# A nanobody against an Azospirillum TonB family protein

The starting design was a nanobody that sat across a helix and neighbouring strands of a TonB family protein from Azospirillum. All structures and effects on binding described here were computational predictions, not measurements.

Target sequence: MAGNRDGVAAAGSAAGTAMGSGMNGSAVADAGAGVGSGGADAMRVYLEEVRRRLQARLAVPAEARRLRLGGTVLVRFTVQGDGSVPGESMAVLSGPGVAVLERAALETVARTAPFPPPPKPATVEVPVLFAVSVR

Starting nanobody: EVQLQESGGGLVQAGGSLRLSCAASGSSISGYTVGWYRQAPGKQREVVAVILTDGQAFYVDSVKGRFTISRDNAKNTVYLQMNSLKPEDTAVYYCNVRLPGYVDDAEWGKGTLVTVSS

Modelled complex:
């Protein structure tokens, strides 16, 4: 088979071979073969959805709003195959040095989980913008 | 498909500066997140700075105010300006590229050694 690893892309990548009827999502069932170029595109789209969901669920803490504190917190977490996020996987990698915003970012991840199932389990890094105008 | 080569490492006295470069070939990096990492002897590799596709930069606390990450997509290159260097900054520095928001499946450079003498 092509490649060896199965193929076929044979093996069911998200690319056109598998997009026949009734195979959405199931194209990924051919597992390792789904990570070619089409796999990168699916992951890119997925990660944009994760970011949108986090931003949509974001609430500026009352303390931060009162003090007009804002900024972007870069968070890292793992999304498992079922969309769940283990609490111990969550961390702030970088932020504006405002503890209340950093806690709010992690709480937003926890509240937004579970996410839709990813194309494959992934460790992600997402900027979370608290746009309440530091100014 | 992307190949990365770091350069600019060397020996420098504490308080000095170095500028690291991460030159990419094979594909454009403009659509990718780029990170700088470092690994000191006997320690795990750790993130130092990350620059997003829109140029927004993030730093770990230990380097904030001293290090600046920047990107020049036209030259397919990312830089790490390191000022006020300290002996604890001694490490092999690596860059990587990855999809925006995705930590896994990164492409890594070969590394460049930075030694900061006291």
């Amino acid at each position: 088979m092509a490649g060896n690893r199965d193929g076929v892309a044979a093996a069911g990548s998200a690319a056109g071979t598998a997009m026949g009827s009734g195979m959405n999502g199931s194209a990924v069932a051919d597992a390792g073969a789904g990570v070619g170029s089409g796999g990168a595109d699916a992951m890119r789209v997925y990660l944009e959805e994760v970011r949108r969901r986090l931003q949509a669920r974001l609430a500026v803490p009352a303390e931060a709003r009162r003090l007009r504190l804002g900024g972007t917190v870069l968070v890292r977490f793992t999304v498992q195959g079922d969309g769940s996020v283990p609490g111990e996987s969550m961390a702030v990698l970088s932020g504006p040095g405002v503890a209340v915003l950093e806690r709010a970012a992690l709480e937003t991840v926890a509240r937004t989980a579970p996410f839709p199932p990813p194309p494959k389990p992934a460790t992600v890094e997402v900027p979370v913008l608290f746009a309440v105008s530091v100014r | 498909e992307v190949q990365l080569q770091e350069s600019g490492g060397g020996l420098v006295q504490a308080g000095g500066s170095l500028r690291l470069s991460c030159a990419a070939s094979g594909s454009s990096i403009s659509g990718y997140t780029v990170g700088w990492y470092r690994q000191a002897p006997g320690k795990q590799r750790e993130v130092v700075a990350v620059i997003l596709t829109d140029g927004q930069a993030f730093y770990v606390d230990s380097v904030k105010g001293r290090f600046t990450i920047s990107r020049d997509n036209a030259k397919n290159t990312v830089y790490l300006q390191m000022n006020s260097l300290k002996p604890e900054d001694t490490a092999v520095y690596y860059c990587n590229v990855r999809l925006p928001g995705y930590v896994d499946d990164a492409e890594w450079g070969k590394g460049t050694l930075v030694t900061v003498s006291s």

Residues are numbered sequentially along each chain, without an antibody scheme. The binder's CDR3 loop ran beside a target strand, with Gly101 and Val103 making backbone hydrogen bonds to target Glu125 and Thr123. Binder Leu99 and Tyr102 rested against the helix, while Arg98 and Asp105 formed salt bridges with target Glu125 and Lys120. CDR2 covered a second patch, where Phe58 lay on target Thr72, Leu74 and Ser94.

## CDR3 along the target strand

The D105N variant was predicted to bind more weakly than the starting design. Asparagine kept the size of aspartate but removed its charge, and the salt bridge to target Lys120 gave way to no stable contact. The pose shifted and binder Leu99 left target Met43, suggesting that the charge pair helped seat the loop.

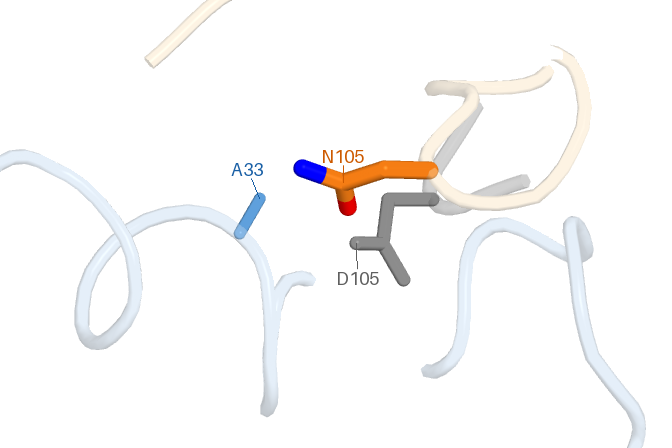
D105N near target Ala33, with the old binder overlaid on the new pose (old side chain gray, new orange, target residues blue). In every panel, a dashed line is a polar contact in that particular model; a bond that most other predictions lack is treated as absent in the text.

Predicted affinity decreased with G101F. Phe101 preserved the backbone hydrogen bond to target Glu125 and added packing against target Arg51 and Pro127, while binder Phe58 also reached Pro127. Accommodating the large ring may have cost more than these contacts returned. The starting sequence remained the working design.

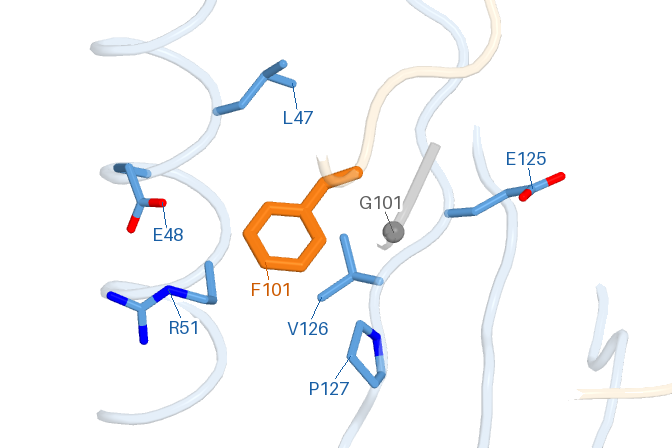
G101F among target Leu47, Arg51, Glu125 and Pro127.

## The CDR2 patch

Y59L produced a predicted gain and was carried into the working design. Leu59, like the tyrosine before it, bonded to target Ser94 through its backbone, so the benefit was probably indirect. In the adjusted pose, binder Val50 met target Leu74 and binder Val103 met target Arg76, although binder Arg98 also approached the like charge of Arg76.

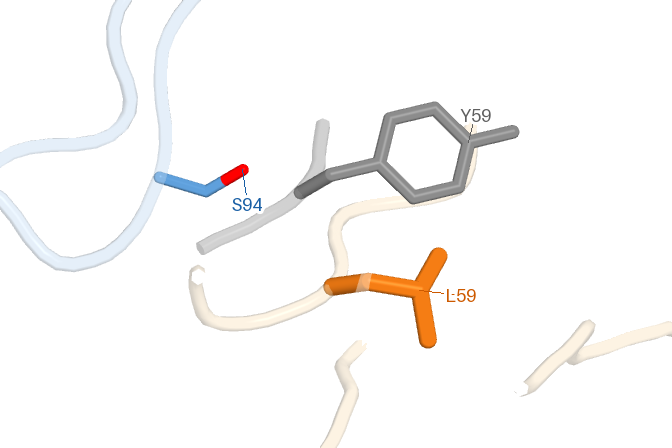
Y59L beside target Ser94.

At the adjacent position, F58V brought a large predicted loss. The phenylalanine ring had spanned target Thr72, Leu74 and Ser94, and without it the binder could not be placed reliably. A short, branched valine was probably unable to cover so broad a surface.

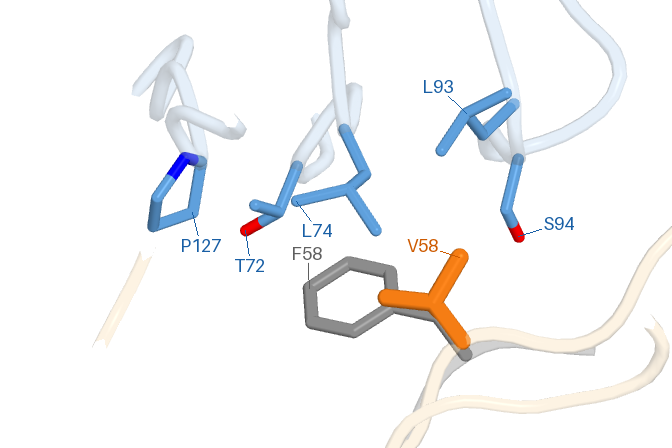
F58V overlaid on the earlier pose, with target Thr72, Leu74 and Ser94.

## CDR3 side chains between helix and strand

Y102D was predicted to be strongly deleterious. Tyr102 had packed against target Met43, Leu47 and Ala122; aspartate kept only Met43 of these and formed a salt bridge with target Lys120. Binder Val103 also lost its packing against target Arg76 and Val124. A new charge pair appeared to be poor compensation for uncovering a hydrophobic patch.

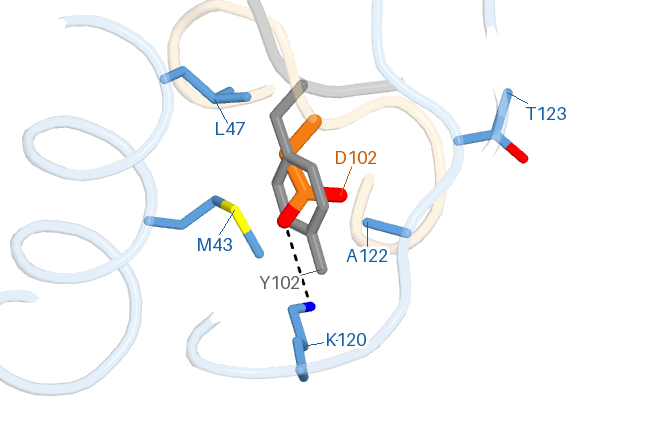
Y102D with target Met43, Leu47, Lys120 and Ala122.

Y102F, which removed just the hydroxyl, decreased predicted affinity. The ring retained its partners and added target Val124, but binder Val103 lost that same residue and binder Leu52 left target Pro127. The hydroxyl had no identified hydrogen bond to the target, so it may have mattered by influencing how the ring sat.

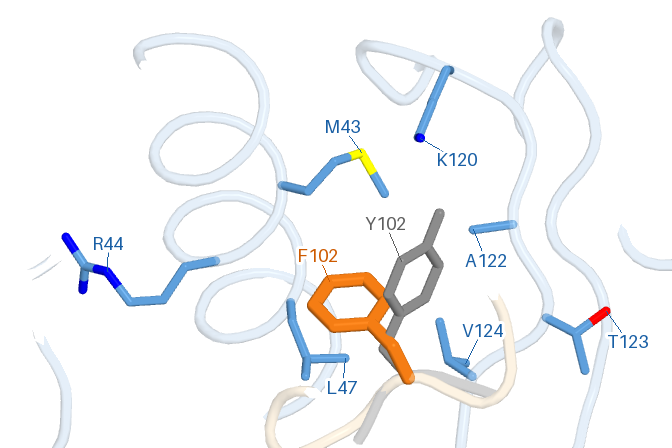
Y102F with target Met43, Leu47, Ala122 and Val124.

The R98T variant was predicted to bind much more weakly. Threonine removed the like-charge approach to target Arg76, but also the salt bridge to target Glu125, and made no lasting contact itself. Binder Val103 lost some packing, while binder Tyr37 gained a hydrogen bond to Arg76. The salt bridge seemed to outweigh any repulsion that came with it.

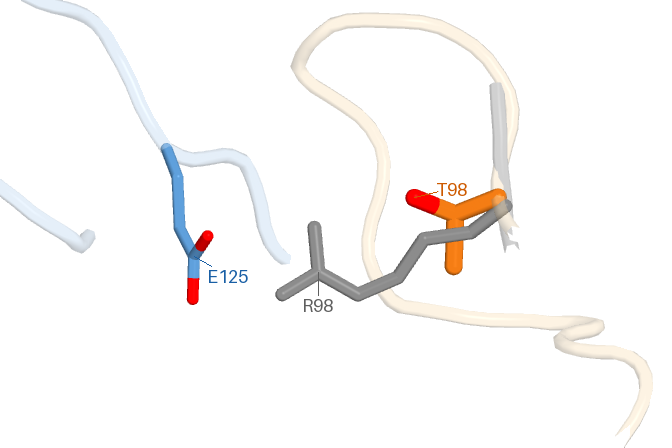
R98T beside target Glu125.

With V103Y, predicted affinity decreased sharply. Tyrosine maintained the backbone bond to target Thr123 and packing against target Arg76, Thr123 and Glu125, losing only Val124. That small difference hardly explained the size of the loss, though compact valine may have fitted the paired strands better.

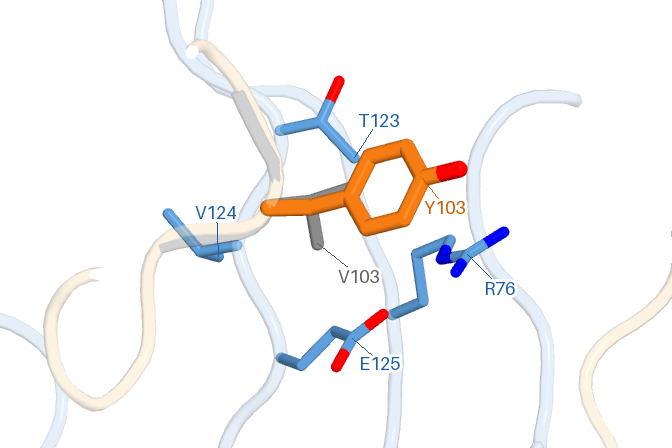
V103Y against target Arg76, Thr123, Val124 and Glu125.

A106D led to a large predicted loss. Ala106 had made no persistent target contact, yet the variant had no dependable pose. The contacts offered no explanation; one possibility was that another acid next to binder Asp104 and Asp105 disturbed the loop.

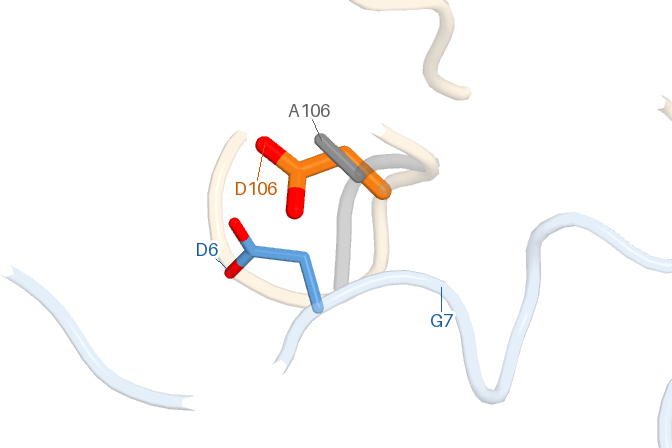
A106D overlaid on the earlier pose, near target Asp6 and Gly7.

## Around the rim of the interface

In CDR1, S27E was predicted to be neutral and was not retained. Neither serine nor glutamate engaged the target consistently, so the added charge apparently had little to attract or repel.

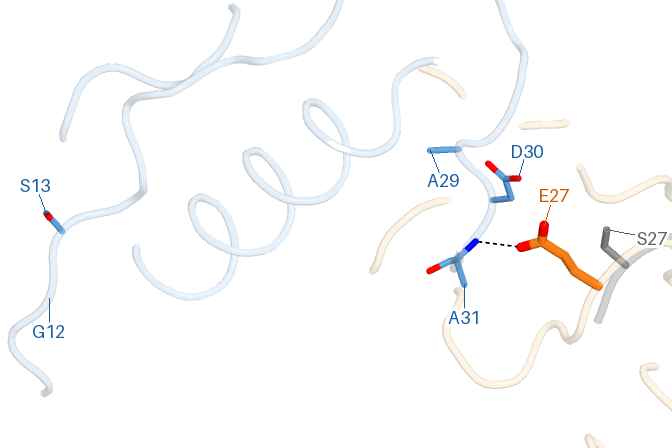
S27E with target Ser13, Ala29 and Asp30.

L99V left predicted affinity about the same. In the working design Leu99 touched target Ala40; valine touched both Ala40 and Arg44. Binder Val2 and Tyr32 also reached target Val35, and the backbone of binder Gly31 bonded to Arg44. These extra contacts brought no evident advantage, and leucine stayed.

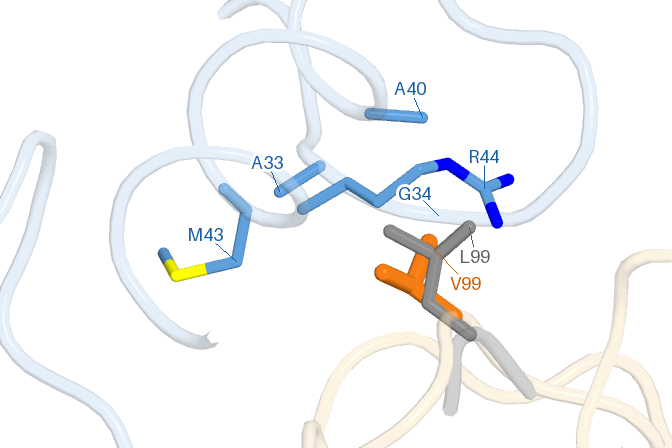
L99V beside target Ala40, Met43 and Arg44.

The L59A variant was predicted to bind about as tightly as the working design, which kept Leu59. The backbone bond to target Ser94 survived again. Since alanine matched leucine, the earlier gain plausibly came from removing tyrosine rather than from anything leucine supplied.

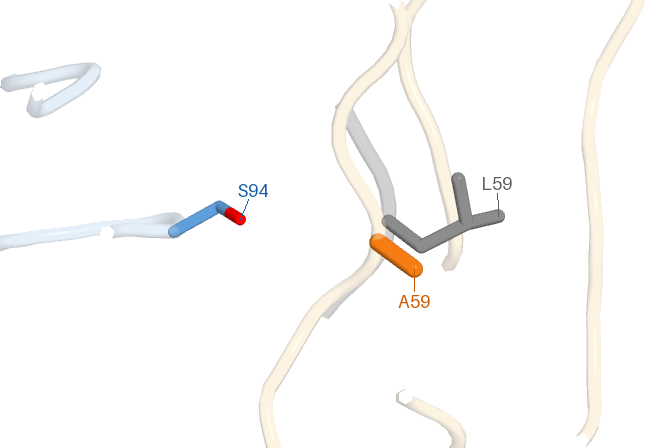
L59A beside target Ser94.

## The CDR3 turn and its flanks

P100Y was predicted to be highly deleterious. Pro100 had only grazed target Arg44 and Leu47, whereas tyrosine packed against target Arg51 and the binder adopted a different pose. Because proline restricts backbone rotation, its contribution may have been to shape the loop.

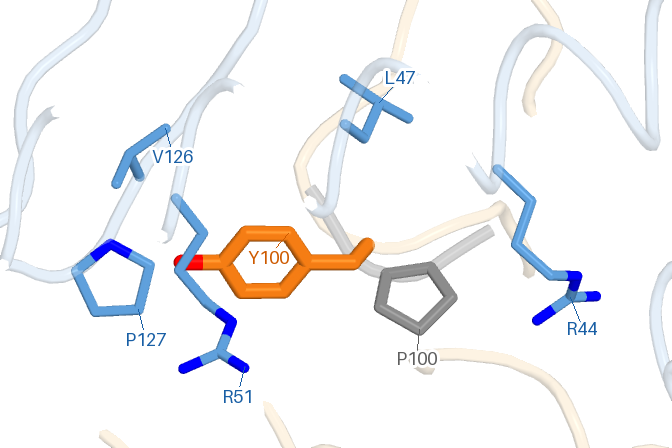
P100Y among target Arg44, Leu47 and Arg51.

A large predicted loss followed V103Q. Valine had packed against target Arg76 and the strand from Thr123 to Glu125, but glutamine yielded no trustworthy placement. Together with the tyrosine result, this suggested a need for a small, beta-branched side chain, a type that favors extended backbones.

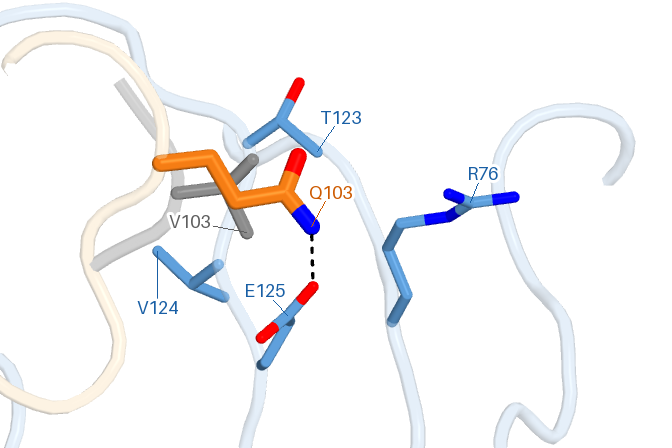
V103Q with target Arg76, Thr123, Val124 and Glu125.

Predicted affinity increased with G101N, which joined Y59L in the working design. Asn101 kept the backbone bond to target Glu125 and added packing against target Arg51 and Val126. Binder Asp104 gained a hydrogen bond to target Thr123, binder Leu99 traded target Ala40 for Arg44, and binder Val103 left target Val124. A modest polar side chain apparently suited this space beside an arginine better than phenylalanine had.

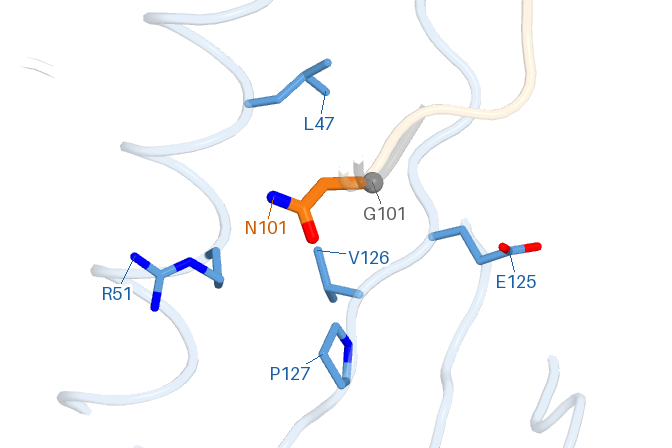
G101N near target Arg51, Glu125 and Val126, with the old binder overlaid on the new pose.

From this new working design, N101A greatly decreased predicted affinity. Alanine retained the backbone bond but touched target Leu47 instead of Arg51 and Val126, and binder Asp104 lost packing and a hydrogen bond at target Thr123. The benefit of asparagine therefore seemed to depend on its reach and polarity, beyond simply replacing a flexible glycine.

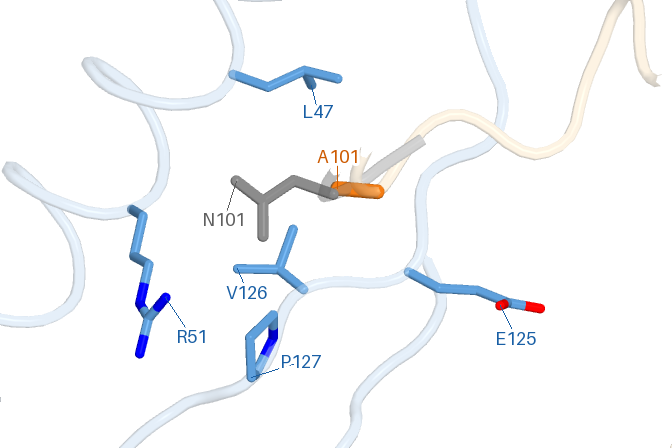
N101A among target Leu47, Arg51, Glu125 and Val126.

R98H was predicted to bind far more weakly. Histidine, shorter and usually uncharged, only brushed target Glu125 where arginine had formed a salt bridge. Binder Asn101 gained contacts, but binder Gln56 lost its bond to target Thr72 and binder Leu99 left target Met43 and Arg44. As with threonine, the result pointed to a need for a long, positive side chain.

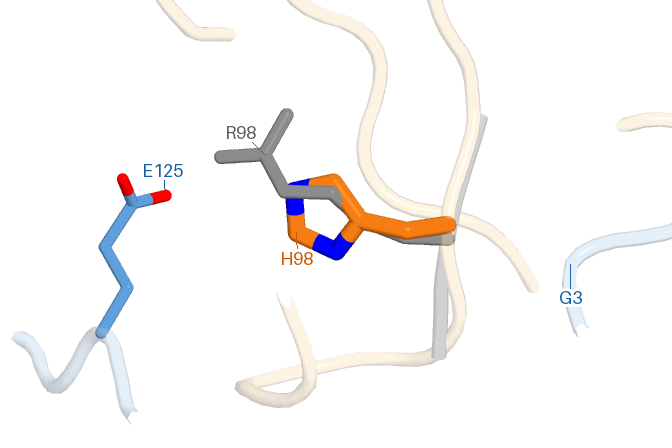
R98H with target Gly3 and Glu125.

D104S gave a large predicted loss. Asp104 had packed against target Thr123 and hydrogen-bonded to both its backbone and its side chain; with serine, no reliable pose emerged. The shorter, neutral residue probably could not reproduce this grip.

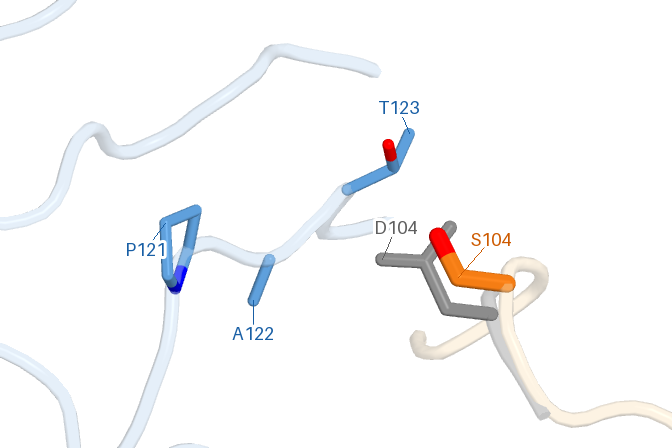
D104S overlaid on the earlier pose, with target Pro121, Ala122 and Thr123.

## The whole interface

The best design overall was Y59L+G101N. Its interface was modelled with confidence, and it was predicted to bind much more tightly than the starting nanobody.

Final nanobody: EVQLQESGGGLVQAGGSLRLSCAASGSSISGYTVGWYRQAPGKQREVVAVILTDGQAFLVDSVKGRFTISRDNAKNTVYLQMNSLKPEDTAVYYCNVRLPNYVDDAEWGKGTLVTVSS

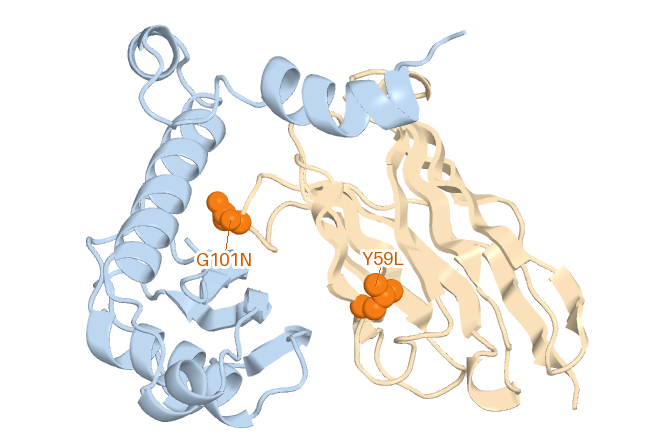
The final complex, with the target pale blue, the binder pale orange and the Y59L+G101N side chains as orange spheres.

The predictions favored a CDR3 paired through its backbone with target Thr123 and Glu125, carrying a modest polar asparagine at 101 and a compact valine at 103. Binder Tyr102 was preferred over the target's hydrophobic Met43, Leu47 and Ala122. Around this core, binder Arg98 and Asp105 supplied charges complementary to target Glu125 and Lys120, and binder Asp104 supplied hydrogen bonds to target Thr123.

In CDR2, the predictions favored the broad ring of Phe58 over target Leu74, with leucine or alanine in place of tyrosine at binder position 59. Binder positions 27 and 99 tolerated the edits tried.

The changes to avoid, by these predictions, were removing the charged anchors, shrinking Phe58, placing aromatic rings at binder positions 100, 101 or 103, and introducing aspartate at 102 or 106. Added contacts alone were a poor guide to predicted affinity, and residues with little or no direct contact, such as binder Pro100 and Ala106, were still worth preserving.